Substitutions in an antibody Fv against a Rhizobium DUF982 domain-containing protein

Target, a DUF982 domain-containing protein from Rhizobium (residues unprefixed): MQTIWKKPVTLALEGPDQWVVIQTTQAATWALVEDWPTEEGPALDRACAVCADVMSGKRNREEARQAFIDAAIEAGIPIKE

Starting Fv (heavy chain H:, light chain L:, each numbered sequentially): VH: EVQLVESGGGLVQPGGSLRLSCAASGFTFSDYDMSWVRQAPGKGLEWVSVIFIEGIIKYADSVKGRFTISRHNSKNTLYLQMNSLRAEDTAVYYCARFDGGLDVWGQGTTVTVSS VL: DIVMTQSPSFLSASVGDRVTITCRASQGILTFLAWYQQKPGKAPKLLIYAADKLQSGVPSRFSGSGSGTEFTLTISSLQPEDFATYYCQQVFSPSVGTFGQGTKLEIK

Folding the sequences together gives this model.
Amino acid sequence: MQTIWKKPVTLALEGPDQWVVIQTTQAATWALVEDWPTEEGPALDRACAVCADVMSGKRNREEARQAFIDAAIEAGIPIKE
Amino acid sequence: EVQLVESGGGLVQPGGSLRLSCAASGFTFSDYDMSWVRQAPGKGLEWVSVIFIEGIIKYADSVKGRFTISRHNSKNTLYLQMNSLRAEDTAVYYCARFDGGLDVWGQGTTVTVSS
Amino acid sequence: DIVMTQSPSFLSASVGDRVTITCRASQGILTFLAWYQQKPGKAPKLLIYAADKLQSGVPSRFSGSGSGTEFTLTISSLQPEDFATYYCQQVFSPSVGTFGQGTKLEIK
């Protein structure tokens, strides 16, 4: 079953004016792992772990959404709500 | 019954182009990430490309710049446009639905790139 | 890139045997790992996702375990229909094409 969030997260992932919409835990995971501007950080690490827990059924998908937002704040990525 | 059916495979010369289609049925197509996976004769599986429901696209390095994945949600169809084809692109191409893993696969369509 | 290495590449076993196939990732992938079965001339079939979750319709003799870099697929009592090639796949990074090289399971 797809882990679609109730509300998407829009963020400037690849620089100013390069807005990307993320709406699923899997897309968030792949952004965190491959497209992220930083390689390390406690919020980044937590977001990856929370996404894994959501995919294995241990956590609610909305927890991954919040952890993703926290990782974006840590990395200094602008977010639209 | 969830079903994926690929079409558009065939014989093509190196440097040529081919467009693959994948018709989906039995599920809400627009709610799922979709992938192409290929398998060269006698070889293992290679993940070619993915398109997310958000429209985010990723490619294997081996096809980046030559292949284009796209989807038409109202037609329940996934596409793979293949340009600048090479002999090493010869494979069975599978359409697959992604949901934590590739949980639904088509039967595959064969692409042969040969002089 | 994350390289997935399966062991063994070939396995010969008898009906009723307990079979274990190992998949090693070149870097940590948490539990973002899937296992597939493929029979000749057929598309692959998903067996296990999230390292240890059994896909619907898959017999309970199949199980998965592991996290990080080391993963196993176990068939508790091998059946005649289990002779196939098995693949692991990491879904942690969108570095597409990161399946293991496969394990061919043959009847002894």
């Amino acid at each position: 079953m797809q882990t679609i969030w109730k509300k998407p997260v829009t963020l400037a992932l690849e620089g100013p004016d390069q807005w990307v919409v993320i709406q699923t835990t899997q897309a968030a995971t792949w952004a965190l792992v491959e497209d992220w501007p930083t390689e390390e950080g406690p919020a980044l690490d937590r977001a990856c772990a929370v996404c894994a827990d959501v995919m294995s059924g241990k956590r609610n998908r909305e927890e991954a959404r919040q952890a993703f937002i926290d990782a974006a704040i840590e990395a200094g990525i602008p977010i639209k709500e | 019954e969830v079903q994926l059916v690929e079409s558009g495979g065939g014989l093509v010369q190196p440097g040529g182009s081919l467009r693959l289609s994948c018709a989906a049925s039995g599920f809400t197509f627009s709610d799922y990430d979709m992938s192409w996976v290929r398998q060269a004769p006698g070889k293992g599986l290679e993940w070619v490309s993915v398109i997310f429901i958000e429209g985010i696209i990723k490619y294997a390095d081996s096809v980046k710049g030559r292949f284009t994945i796209s989807r038409h949600n109202s037609k329940n169809t996934l596409y793979l446009q293949m340009n600048s084809l090479r002999a090493e692109d010869t494979a069975v191409y599978y359409c697959a639905r992604f949901d934590g893993g590739l949980d639904v696969w088509g039967q595959g369509t064969t692409v042969t790139v040969s002089s | 890139d994350i390289v997935m290495t399966q062991s063994p590449s070939f396995l010969s076993a008898s009906v009723g045997d307990r079979v274990t196939i190992t998949c090693r990732a070149s870097q940590g992938i948490l539990t973002f790992l899937a296992w597939y079965q493929q029979k000749p001339g057929k598309a692959p079939k998903l067996l296990i996702y999230a390292a240890d979750k059994l896909q619907s319709g898959v017999p309970s003799r199949f199980s998965g375990s592991g996290s990080g870099t080391e993963f196993t697929l176990t068939i508790s009592s091998l059946q005649p229909e289990d002779f196939a090639t098995y693949y692991c796949q990491q879904v942690f990074s969108p570095s597409v094409g990161t399946f293991g090289q496969g394990t061919k399971l043959e009847i002894k």

All structures and effects on binding reported here are computed, not measured.

1. The H:D31G + H:I56V + H:F98Y form is predicted to perform far worse than the starting design, which remains the running best. The smaller H:Gly31 and H:Val56 only graze Ile4 and Val20, respectively. H:Tyr98 adds a hydrogen bond to Gln26, but H:Glu54 loses its bond to the Thr24 side chain. The losses apparently outweigh the gain.

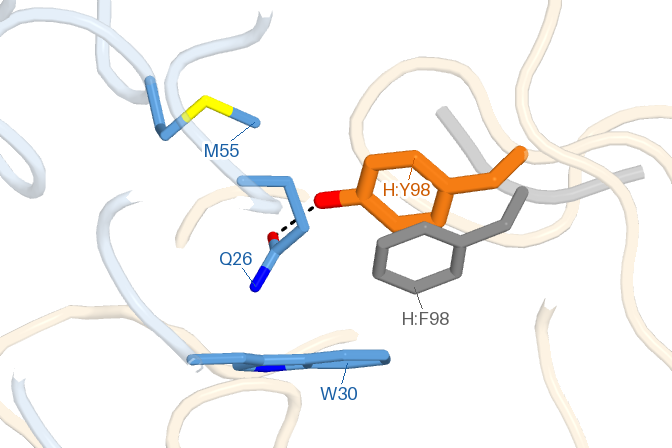
H:F98Y with Gln26, Trp30 and Met55, showing the old side chain in gray, the new in orange and target residues in blue. The close-ups each come from a single predicted structure, whose polar contacts are dashed; the text follows the consensus of the predictions, so the two can differ.

2. H:F98L + L:T31V + L:F32I is computed to be strongly unfavorable for binding. Beforehand, H:Phe98 rests against Gln26, L:Thr31 brushes Ala52, and L:Phe32 covers Thr29, Cys51, Ala52 and Met55. Removing both rings may leave this helical surface poorly filled, but the variant cannot be placed reliably, so its contacts are unknown.

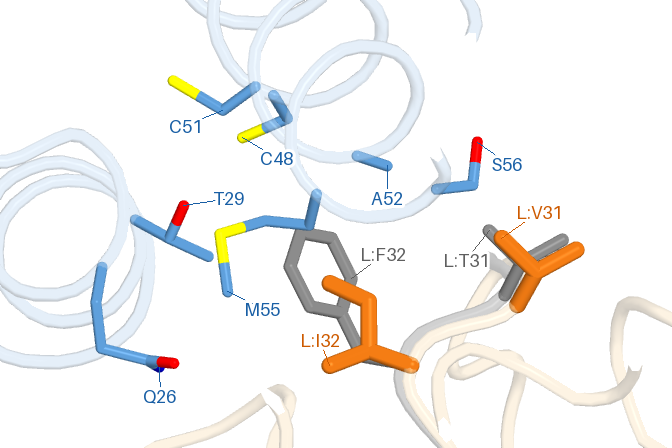
L:F32I + L:T31V with Thr29, Cys51, Ala52 and Met55.

3. Relative to the running best, H:D31P + H:V50I + L:S93Y weakens the modelled interaction. H:Ile50 keeps the contact with Trp30 and L:Tyr93 settles against Val33, but H:Pro31 loosens the packing on Ile4. Proline may constrain CDR-H1 unfavorably, although its effect is not isolated.

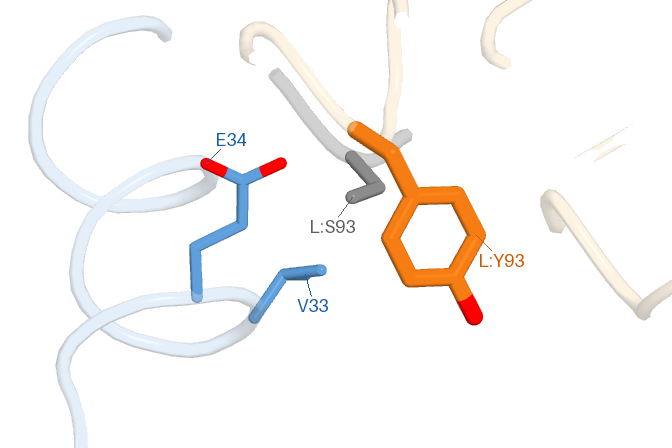
L:S93Y with Val33 and Glu34.

4. The L:K53N form is predicted to perform better than the running best and replaces it. Like lysine, this CDR-L2 asparagine lies against Ser56 and hydrogen-bonds to its backbone. A shorter, neutral side chain may make that bond while giving up less flexibility. Contacts around Trp30 also rearrange, so the cause is uncertain.

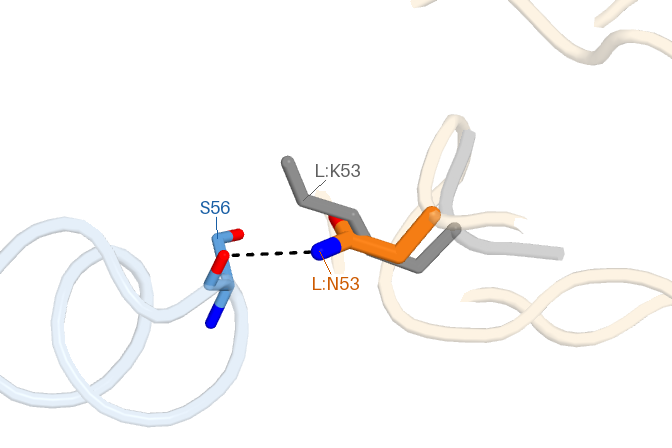
L:K53N with Ser56.

5. H:Y32I + H:E54L + L:F92L is expected to be unfavorable for binding. H:Ile32 loses tyrosine's packing and hydrogen bond with Gln2. In CDR-H2, H:Leu54 still meets Val21 but cannot reproduce glutamate's hydrogen bonds to Gln23 and Thr24. L:Leu92 retains Val33 and bonds to Trp30 through its backbone, making the heavy-chain losses the likelier cause.

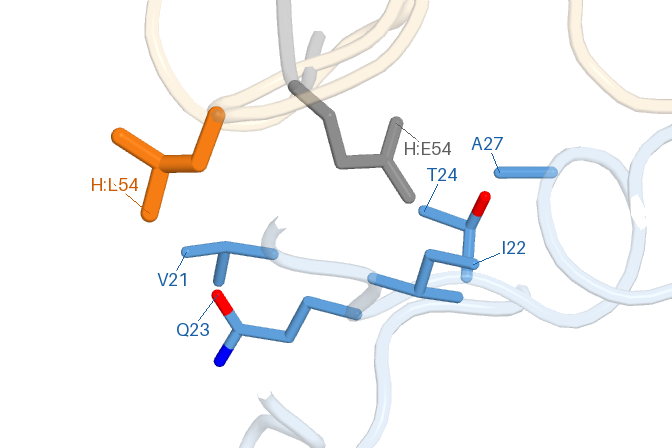
H:E54L with Val21, Ile22, Gln23 and Thr24.

6. Relative to the running best, H:G100A + L:L30F + L:P94S strengthens the predicted interaction, and all three are carried forward. In CDR-L1, the larger L:Phe30 covers Ala49 as well as Cys48 and Ala52, small helical residues that suit a flat ring. In CDR-L3, L:Ser94 contacts Trp30 and hydrogen-bonds through its side chain and backbone to Glu34, which proline only brushes. H:Ala100 makes marginal contact. The trial does not separate their contributions.

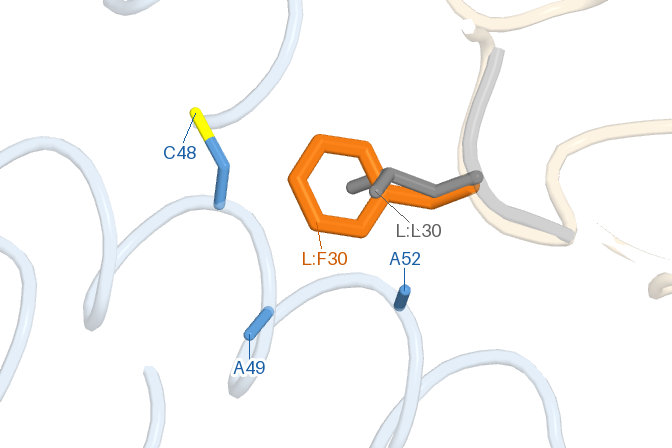
L:L30F with Cys48, Ala49 and Ala52.

7. The H:D103N + L:V91L + L:F92H form is computed to perform worse than the running best. Neither residue at H:103 touches the target steadily, and L:Leu91 preserves its backbone bonds to Gln26 and Trp30. L:His92 keeps Val33 but loses Thr29, suggesting that the smaller, more polar ring fits less well.

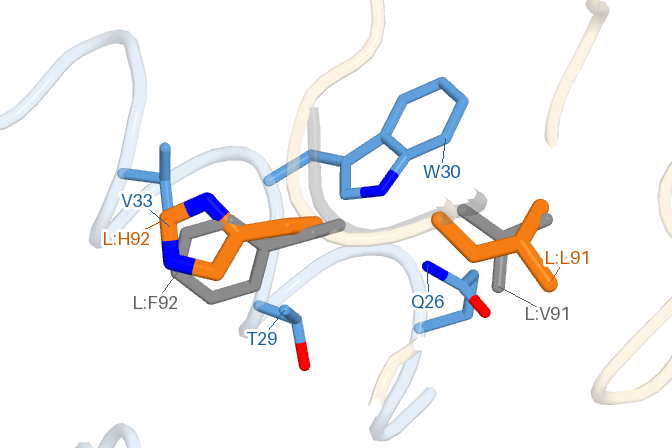
L:F92H + L:V91L with Gln26, Thr29, Trp30 and Val33.

8. H:Y32N + H:F98Q + L:A50V is predicted to be unfavorable for binding. H:Asn32 lets go of Gln2, and H:Gln98 in CDR-H3 loses the packing against Gln26 and Trp30. Contact at L:50 shifts from Ser56 to Ala52. The amides probably cannot replace the broad surfaces of the rings.

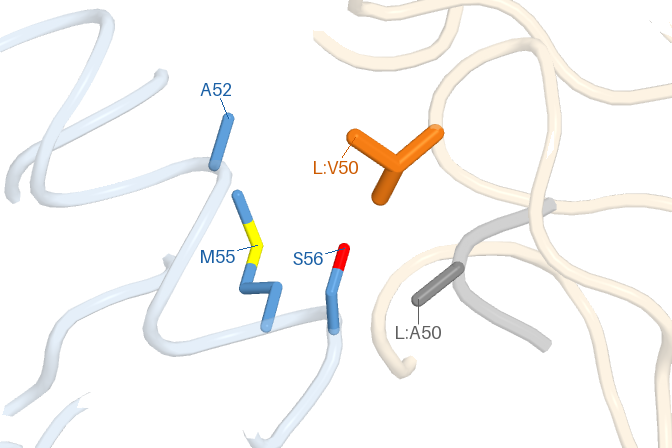
L:A50V with Ala52, Met55 and Ser56.

9. Relative to the running best, H:E54L alone weakens the computed interaction. Leucine lies against Val21 and Gln23 but forfeits hydrogen bonds to the backbone of Gln23 and Thr24 and to the Thr24 side chain. This target loop appears to need an acceptor such as carboxylate, which may also partly explain trial 5.

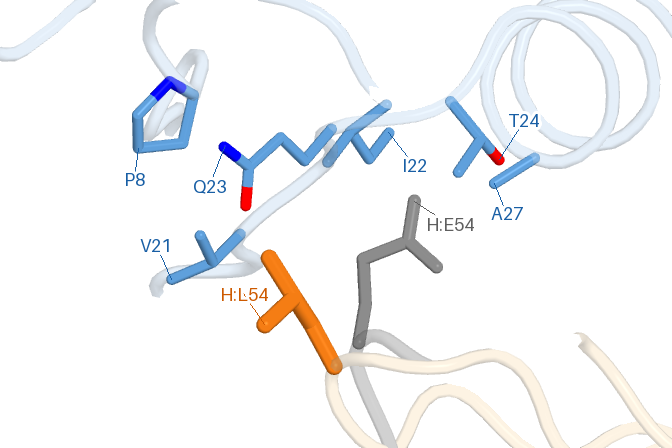
H:E54L with Pro8, Val21, Gln23 and Thr24.

10. The L:Y49L form is expected to perform worse than the running best. The framework tyrosine rests against Met1, which leucine hardly reaches, and L:Asn53 also loses its packing with Ser56. The ring may both contact the target and support neighboring CDR-L2.

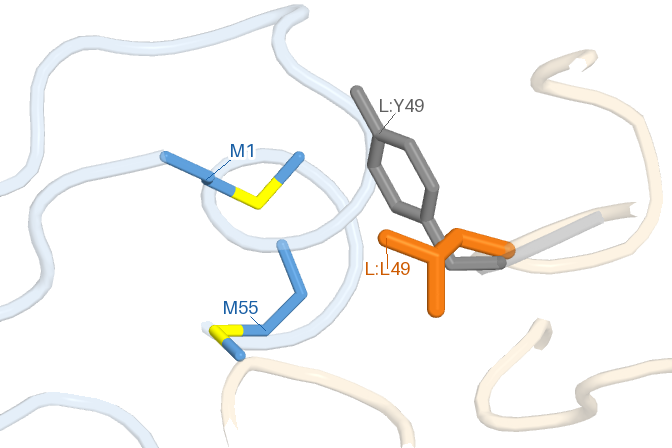
L:Y49L with Met1 and Met55.

11. H:D33G is predicted to be roughly neutral for binding and is not kept. A glancing contact with Gln26 gives way to an equally slight one with Gln2, so this CDR-H1 side chain seems to contribute little here.

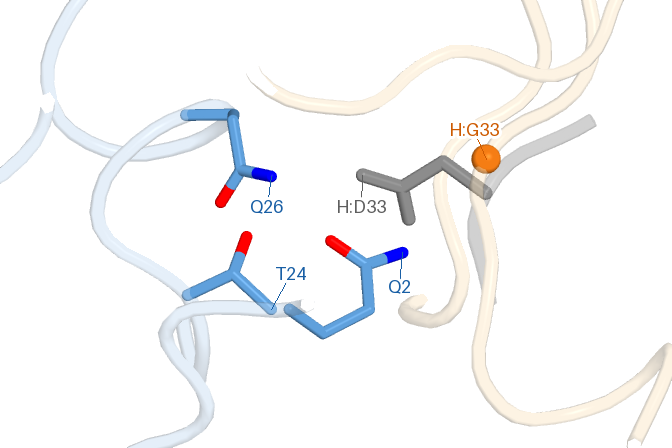
H:D33G with Gln2, Thr24 and Gln26.

12. Relative to the running best, H:D99N + L:F30G + L:S94P makes the modelled interaction much weaker. H:Asn99 loses Met1 and the bond to the Gln2 backbone, L:Gly30 leaves Cys48, Ala49 and Ala52, and L:Pro94 cannot hydrogen-bond to Glu34. The salt bridge from H:Lys58 to Glu34 also disappears. Simultaneous losses at separate patches plausibly explain the large drop.

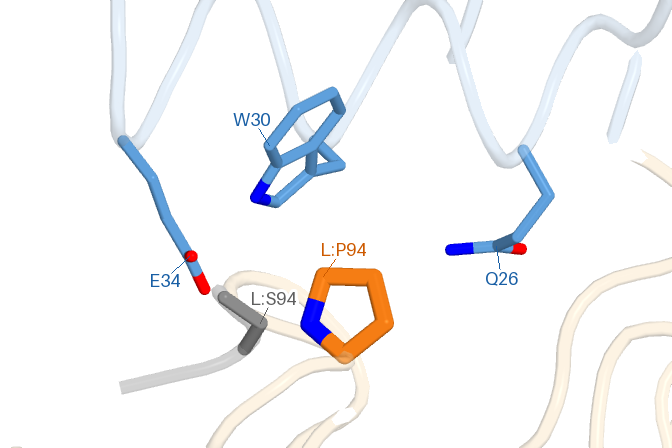
L:S94P with Gln26, Trp30 and Glu34.

13. The form with only L:S94P is predicted to perform worse than the running best. Proline touches Trp30 and Glu34 but has neither a hydroxyl nor a backbone NH to offer the Glu34 carboxylate. This isolated reversal suggests that serine contributes to the gain in trial 6.

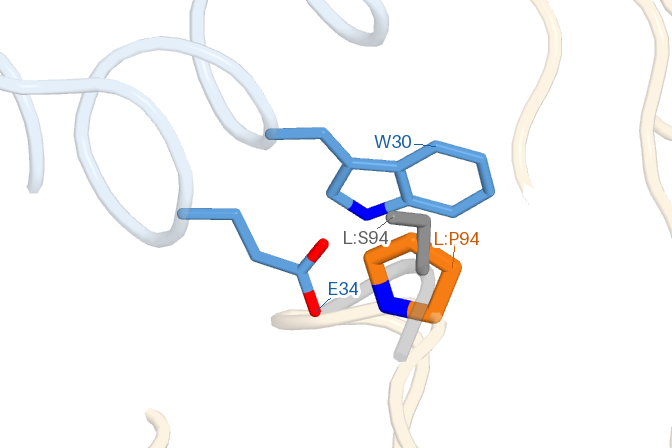
L:S94P with Trp30 and Glu34.

14. H:I56Y + L:F30I + L:Y49W is computed to be unfavorable for binding. H:Tyr56 extends beyond Val20 to Leu13, Ile22, Ala27 and Ala31, hydrogen-bonding to Asp35 and the Ala31 backbone. L:Trp49 adds Ser56, while L:Ile30 loses Ala49. Meanwhile H:Glu54 loses its bonds to the backbone of Gln23 and Thr24, so the bulky tyrosine may gain contacts at its neighbor's expense.

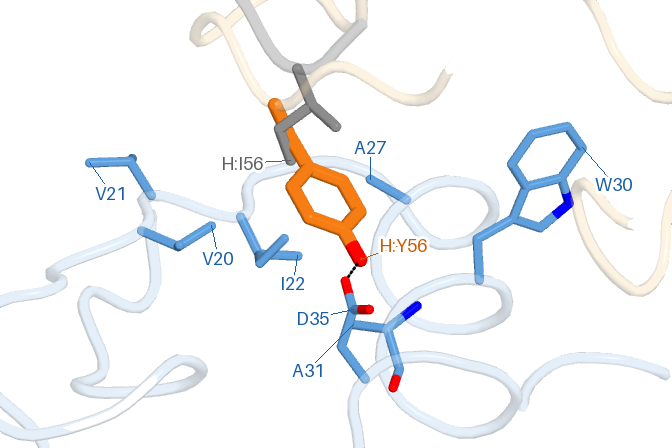
H:I56Y with Val20, Ile22, Ala27, Ala31 and Asp35.

15. Relative to the running best, H:I56F + L:S93D + L:S95W makes the predicted interaction much weaker. Beforehand, H:Ile56 contacts Val20, L:Ser93 grazes Glu34, and the L:Ser95 backbone bonds to Glu34. Crowding by the rings or repulsion between L:Asp93 and Glu34 is possible, but no dependable structure emerges to test either idea.

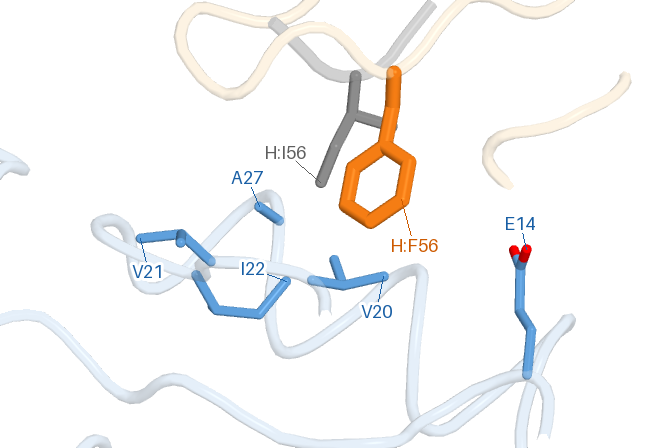
H:I56F with Glu14, Val20, Val21 and Ile22.

16. The L:L33I + L:V96R + L:G97N form is predicted to perform better than the running best and replaces it. None of these positions touches the target consistently before or after, so their contacts do not explain the gain. An indirect effect on CDR-L1 or CDR-L3 shape is possible.

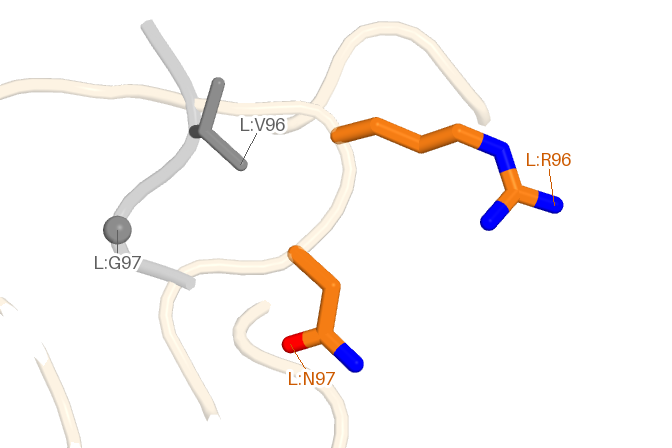
L:V96R + L:G97N, with the old binder superposed on the new pose and no target residue near enough to draw.

17. H:A100G + L:F32I + L:S94P is expected to be unfavorable for binding. H:Gly100 lacks the backbone bond that alanine now makes to Gln26. L:Ile32 keeps Ala52 and Met55 but loses Thr29 and Cys51, and L:Pro94 again gives up the bonds to Glu34. Each loss may contribute, though only L:S94P is tested alone.

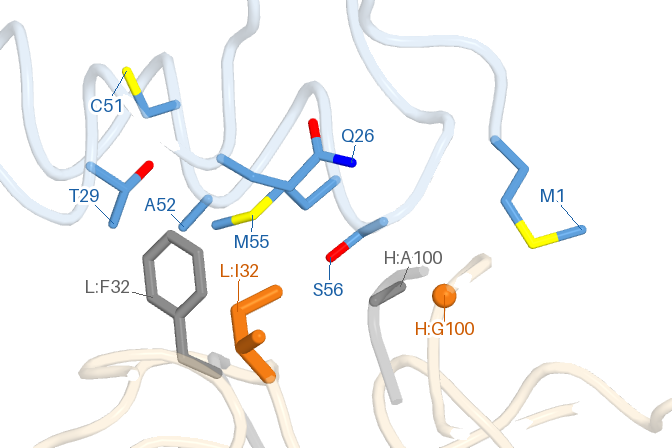
L:F32I + H:A100G with Gln26, Thr29, Cys51, Ala52 and Met55.

The overall best design comes from trial 16 and carries H:G100A + L:L30F + L:L33I + L:K53N + L:P94S + L:V96R + L:G97N. It is predicted to bind far better than the start, with a confidently modelled interface.

Final Fv: VH: EVQLVESGGGLVQPGGSLRLSCAASGFTFSDYDMSWVRQAPGKGLEWVSVIFIEGIIKYADSVKGRFTISRHNSKNTLYLQMNSLRAEDTAVYYCARFDAGLDVWGQGTTVTVSS VL: DIVMTQSPSFLSASVGDRVTITCRASQGIFTFIAWYQQKPGKAPKLLIYAADNLQSGVPSRFSGSGSGTEFTLTISSLQPEDFATYYCQQVFSSSRNTFGQGTKLEIK

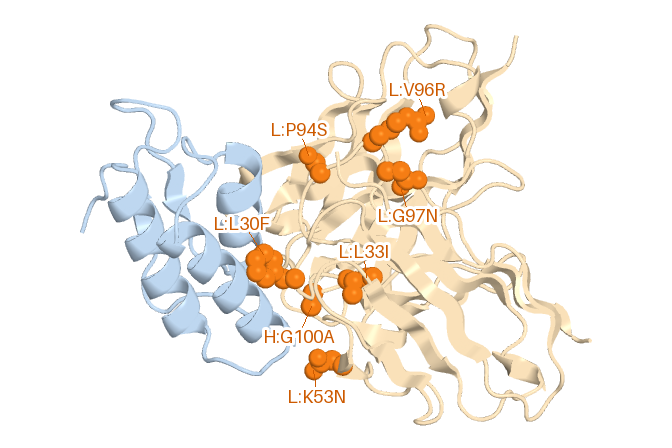
The final complex, with the target in pale blue, the binder in pale orange and side chains that differ from the start as orange spheres.

The predictions favor aromatic packing on the target's helices: H:Phe52 and H:Phe98 at Gln26 and Trp30, L:Phe92 at Thr29 and Val33, and L:Phe30 and L:Phe32 along the face from Cys48 to Met55. This rests on contacts and combined substitutions, and H:Phe52 is never varied. Single substitutions give firmer support to a carboxylate at H:54 for the Gln23–Thr24 loop, a small hydrogen-bond donor at L:94 for Glu34, asparagine over lysine at L:53 for Ser56, and tyrosine over leucine at L:49 for Met1.

The predictions disfavor leucine at H:54, proline at L:94, and combinations that shrink the contacting rings or put an aromatic residue at H:56. Added contacts appear to offer little when established hydrogen bonds, particularly those of H:Glu54, are lost in exchange.